# Designing a minibinder against a response regulator receiver protein

The target was a response regulator receiver protein from Rhizorhabdus wittichii, and the sequence used may represent just one domain of it.

Target sequence: MTADLTPSARILIVEDNVAVARSLEILLTYLGHRCAATASAEEAERLDHQLFDLALVDILLPGASGLALADRIAARRPGIGIILMTGSPAHLHHPVAGFRRVLLKPFRPRELEEAIAHALRQRRRVEERRLAPLR

Starting design, a 64-residue minibinder: MSKKRKKELLKAIEYYLNANKTFPKSDREFNSKILEKLMENAGLKEKDRKKYMKRFDEIHDKNQ

The site on the target combined a helical stretch from Val18 to Leu31 with the loop from Lys105 to Arg108 and the start of the helix that follows it. It mixed hydrophobic residues, including Ile26, Tyr30 and Pro109, with the positively charged Arg22, Arg108 and Arg110. The binder faced this surface with its first two helices and their connecting loop.

All structures and binding effects described here were computed, and none was measured in an experiment. Each design made one or more replacements in the running best and was then compared with it.

Design 1. Together, D27Y, K33V and N41M were predicted to impair binding severely. In the starting design, these second-helix positions had all touched the target: Asp27 formed a salt bridge with its Arg108, Lys33 lay against its Tyr30, and Asn41 against its Ile26. The new design could not be placed reliably on the target. Losing the salt bridge was a plausible cause, but the replacements could not be judged separately.

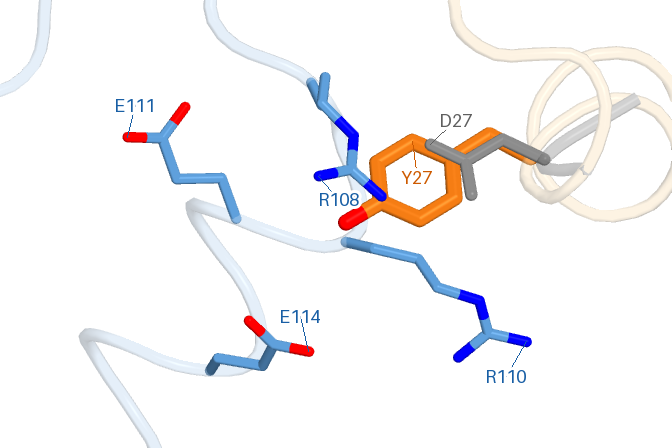
D27Y near target Arg108 and Arg110, with the variant laid onto the earlier pose, the old side chain in gray, the new one in orange and target residues in blue. Only one of the repeated predictions is pictured each time, with dashes for its possible hydrogen bonds; the text follows the consensus of the predictions, so the two can differ.

Design 2. D57N was strongly disfavored by the calculation. Neither side chain made lasting contact with the target from this position in the binder's third helix. Elsewhere, binder Arg5 lost its salt bridge to target Glu25, and binder Tyr15 lost contact with target Ala19. The contacts did not explain how so distant a replacement had this effect.

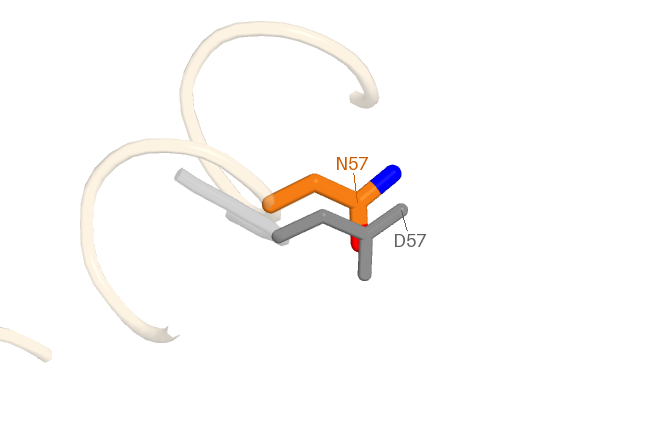
D57N, with no target residue close enough to be drawn.

Design 3. K11E was predicted to improve binding. Lys11, in the binder's first helix, had rested against target Ala19, which the glutamate only grazed. The gain therefore seemed unrelated to packing, and may have come from removing a positive charge facing an arginine-rich site. This design became the running best.

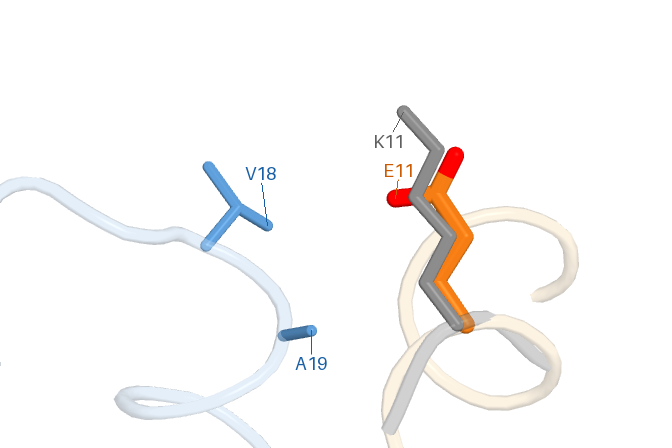
K11E beside target Val18 and Ala19.

Design 4. The calculation weighed heavily against the combination of R5N, E11T and K37P. Binder Arg5 had paired with target Glu25 while sitting near the like-charged Arg22, Glu11 had skimmed target Ala19, and Lys37 had leaned on target Tyr30. No dependable binding arrangement emerged. Proline lacks the backbone NH that sustains a helix, making K37P a suspect, although it was not tested alone.

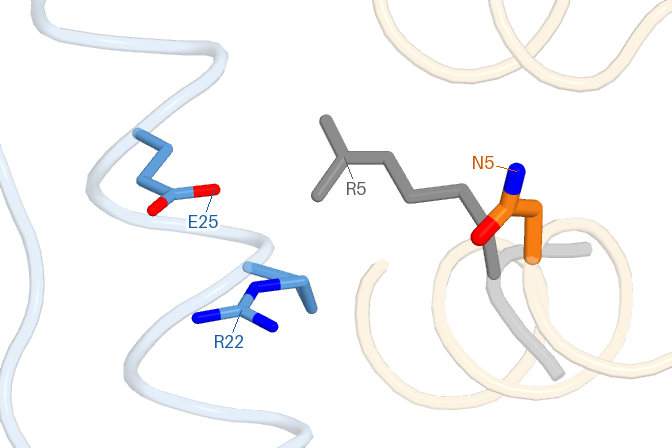
R5N near target Arg22 and Glu25, with the variant laid onto the earlier pose.

Design 5. R5F was predicted to diminish binding. The phenylalanine settled against target Arg22, and binder Leu9 shifted its contact from target Ile26 to Arg22 as well. The replacement removed a repulsion from Arg22 but also sacrificed the salt bridge to target Glu25. An uncharged ring was apparently a poor trade in this charged corner.

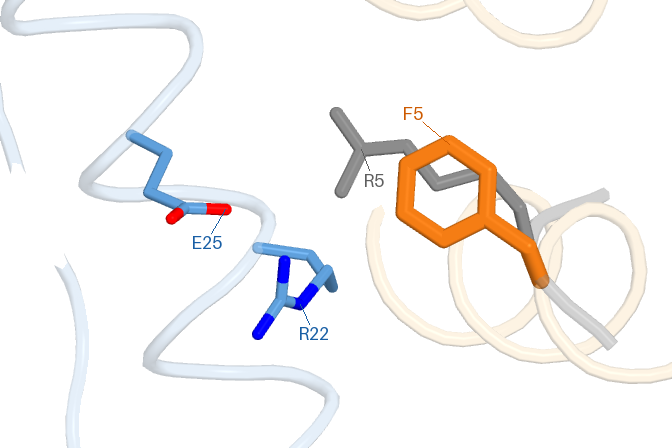
R5F beside target Arg22 and Glu25.

Design 6. E8R was predicted to be highly damaging. Glu8, in the binder's first helix, had packed against target Val18 and Arg22 and formed a salt bridge with the latter. With arginine there, the modelled placement became uncertain. Reversing the charge probably turned an anchoring attraction into a repulsion.

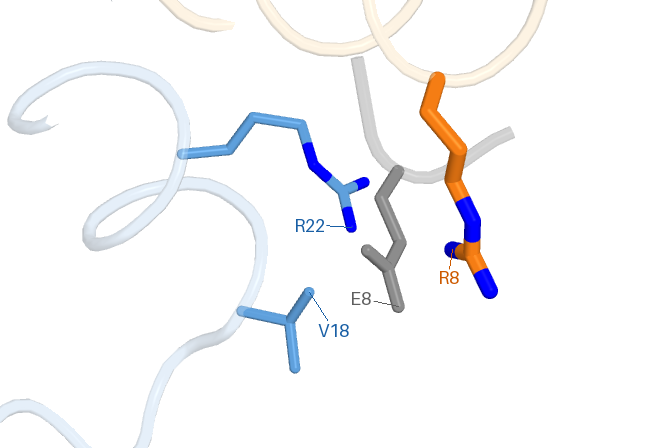
E8R with target Val18 and Arg22.

Design 7. A design carrying R5H, E8D and A12L was predicted to bind far more weakly. All lay in the binder's first helix near target Arg22, where Glu8 made its salt bridge and Ala12 nestled among target Ala19, Arg22 and Ser23. The calculation found no convincing pose. Leucine may have been too bulky or aspartate too short, and Arg5's pairing with target Glu25 was also given up, so the cause remained open.

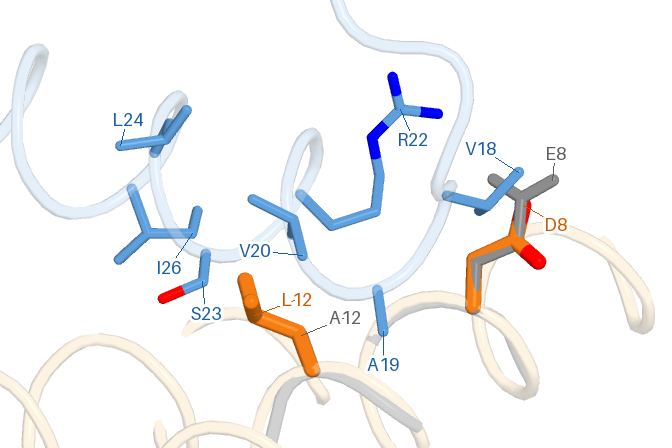
A12L and E8D near target Val18, Ala19, Arg22 and Ser23, with the variant laid onto the earlier pose.

Design 8. Y15T was predicted to diminish binding sharply. The binder's Tyr15 ring had spread from the first helix across target Ala19, Val20 and Ser23, and the threonine version had no well-defined position on the target. A short, branched side chain probably could not cover that surface, and threonine is also less suited to a helix.

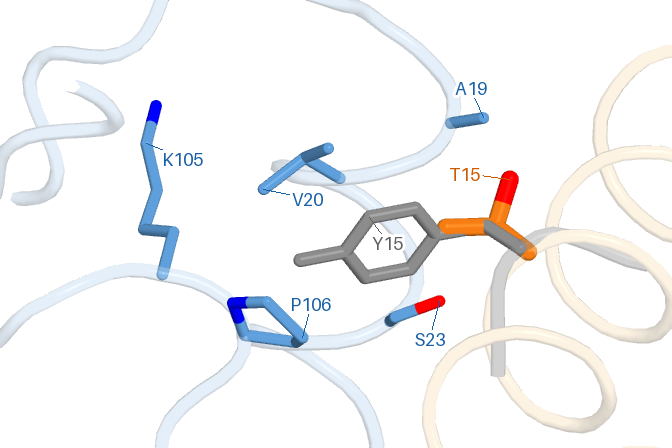
Y15T with target Ala19, Val20, Ser23 and Pro106.

Design 9. The combination of R5L, F23Y and N41R was disfavored by the calculation. In the binder's loop, Tyr23 gained a hydrogen bond to the backbone of target Phe107 and kept packing on Phe107, Arg108 and Pro109, but lost the phenylalanine's contact with Pro106. Binder Leu5 rested on target Arg22 without the old salt bridge to Glu25. Binder Arg41 retained contact with target Ile26, while Leu9 lost it. Whatever the hydrogen bond contributed, it did not rescue the combination.

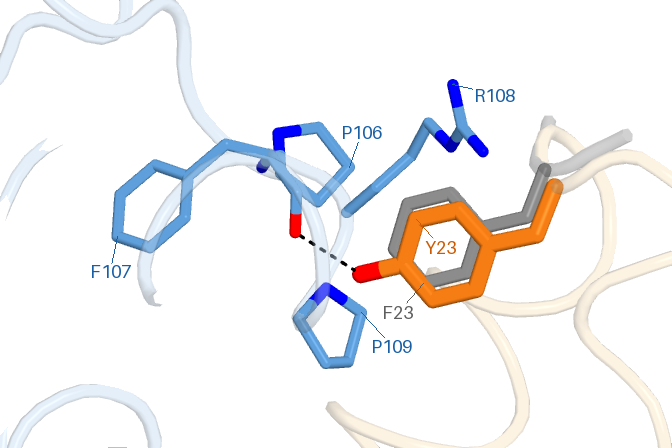
F23Y against target Pro106, Phe107, Arg108 and Pro109.

Design 10. R5D was predicted to boost binding. The aspartate only brushed target Arg22, but it put a negative charge where a positive one had been. Binder Leu9 gained packing against Arg22, while Glu8 lost its own. Since phenylalanine had also removed the repulsion without helping, the negative charge itself seemed to matter, enough to offset losing the pairing with target Glu25. R5D joined K11E in the running best.

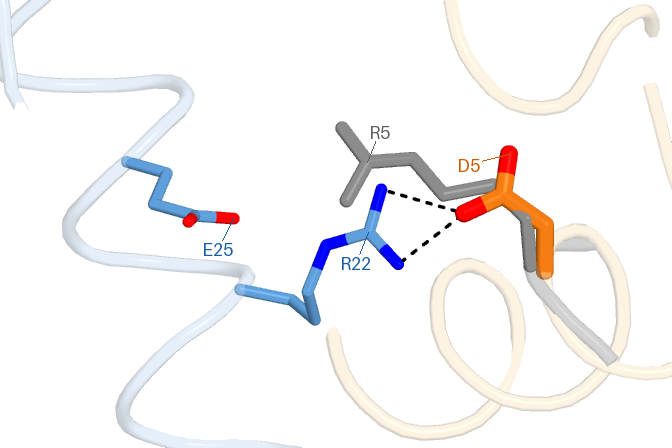
R5D beside target Arg22 and Glu25.

Design 11. Y15M, Y16R and F30M together were predicted to impair binding greatly. Binder Met15 kept the tyrosine's contact with target Val20 and added Ala19. Binder Arg16 hydrogen-bonded to target Ser23, where Tyr16 had packed on Pro109. Binder Met30 reached only Pro109, whereas the phenylalanine had also covered target Tyr30 and Arg110. Binder Asn31 slipped off Pro109 too, and Ala12 off Arg22. Thinner aromatic packing around target Pro109 offered a likely explanation, though no replacement was isolated.

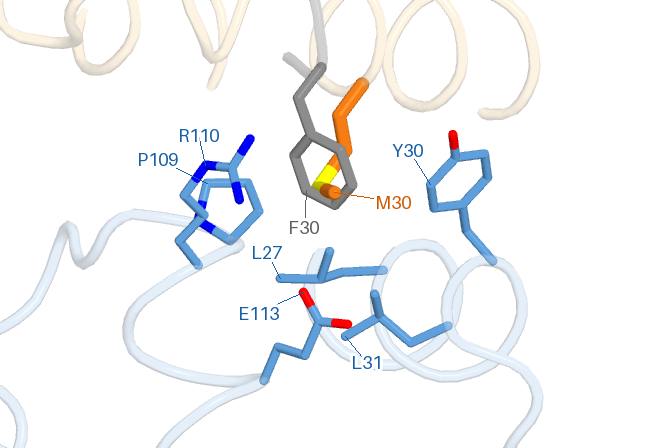
F30M among target Leu27, Tyr30, Pro109 and Arg110.

Design 12. The calculation favored E11A, N41S and D57N as a set. Binder Ala11 grazed target Ala19 as the glutamate had, Ser41 had a lighter contact with target Ile26 than the asparagine, and position 57 stayed clear of the interface. These contacts did not account for the gain, and no single replacement could claim it. Notably, D57N had been strongly disfavored alone in the starting design, so its effect may depend on context. All three were carried into the running best.

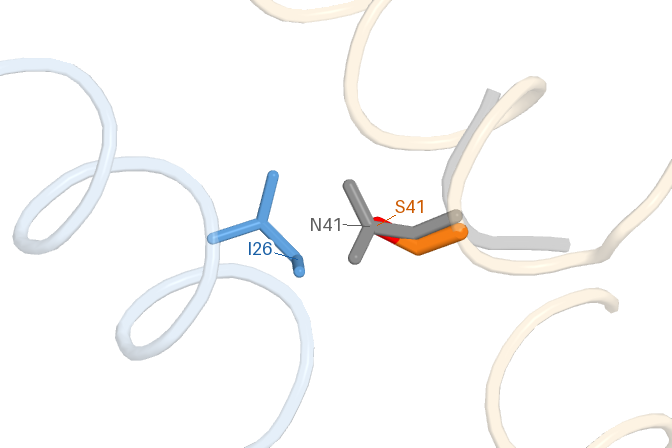
N41S beside target Ile26.

Design 13. Combining A11E, Y15I and F23W was predicted to be very damaging. Binder Tyr15 had covered target Val20 and Ser23, and Phe23 had fitted along the target from Pro106 to Pro109. The new complex could not be modelled with confidence. Glutamate at position 11 had been accommodated before, so suspicion fell more on the branched isoleucine or the larger tryptophan.

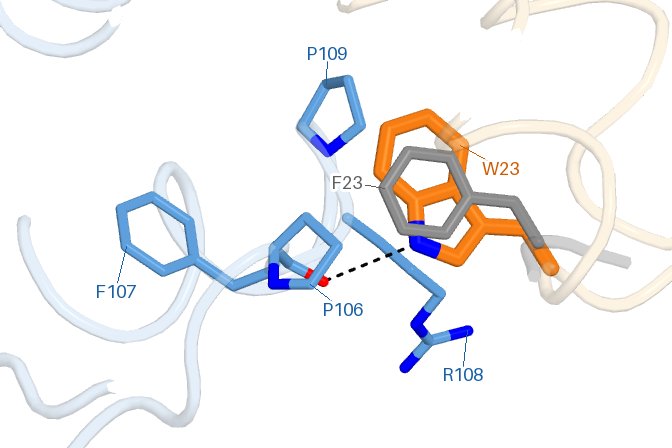
F23W with target Pro106, Phe107, Arg108 and Pro109.

Design 14. With L9R, predicted binding fell steeply. Leu9, in the binder's first helix, had packed against target Arg22. The arginine kept that contact but brought like charges close together, probably undermining the attraction supplied by binder Asp5 and Glu8.

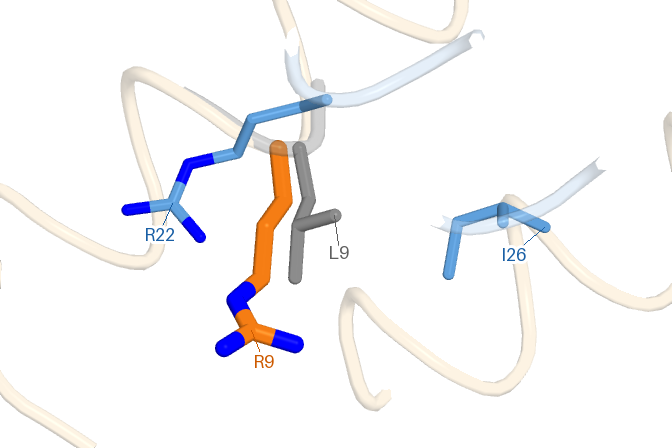
L9R near target Arg22 and Ile26.

Design 15. A12Y was heavily disfavored by the calculation. Binder Ala12 had sat against target Arg22 and Ser23, whereas the tyrosine touched Val20 and Ser23. Binder Tyr15 gained contact with target Pro106, and Leu38 with Ser23. However, binder Asp5 and Glu8 both lost their salt bridges to target Arg22, and Glu8 left Val18. The large ring appeared to have pushed the first helix out of position.

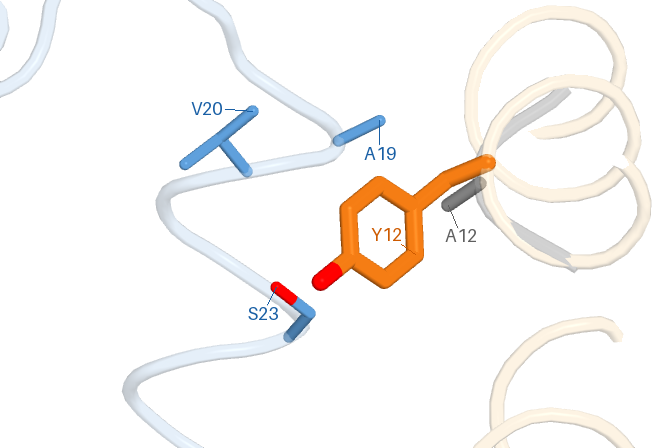
A12Y near target Ala19, Val20 and Ser23, with the old binder laid onto the new pose.

Design 16. Y15R was predicted to impair binding substantially. Binder Tyr15 had packed on target Val20 and Ser23, and the arginine version yielded no reliable pose. As with threonine, losing the broad ring was the likely problem, perhaps compounded by a positive charge near target Lys105.

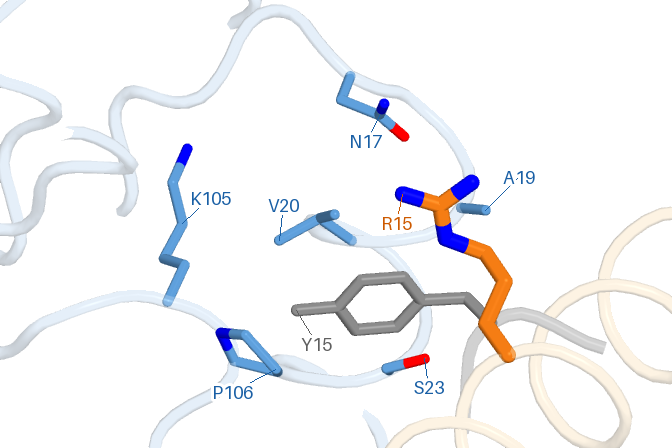
Y15R with target Ala19, Val20, Ser23 and Lys105.

The best design overall was design 12, which differed from the start by R5D, K11A, N41S and D57N. It had a confidently modelled interface and was predicted to bind far better than the starting design.

Final sequence: MSKKDKKELLAAIEYYLNANKTFPKSDREFNSKILEKLMESAGLKEKDRKKYMKRFNEIHDKNQ

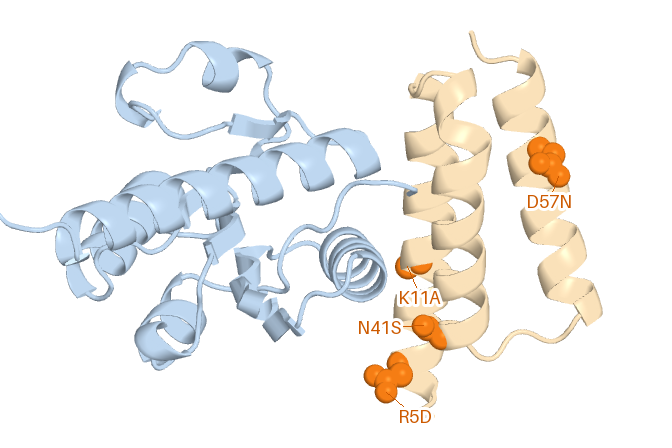
The whole final complex, with the target in pale blue, the binder in pale orange and side chains that differ from the start as orange spheres.

For this target, the predictions favored negative charge around its Arg22. Binder Asp5 and Glu8 both formed salt bridges to it in the final model, with Leu9 packed alongside, and arginine at positions 8 or 9 was strongly disfavored. The calculation also preferred a small alanine at binder position 12, glutamate or alanine rather than lysine at 11, and tyrosine at 15 to cover target Val20 and Ser23.

Across the rest of the site, the best model used binder Tyr16, Phe23 and Phe30 to surround target Pro109, with Asp27 pairing with target Arg108. Binder Lys33, Ile34 and Lys37 packed on target Tyr30, and Leu38 on Ile26. The evidence here was weaker, because these positions were changed only in combinations or not at all. Overall, the predictions favored keeping the aromatic packing and acidic partners while avoiding positive charge near target Arg22, bulk at binder position 12 and, more tentatively, proline within the second helix.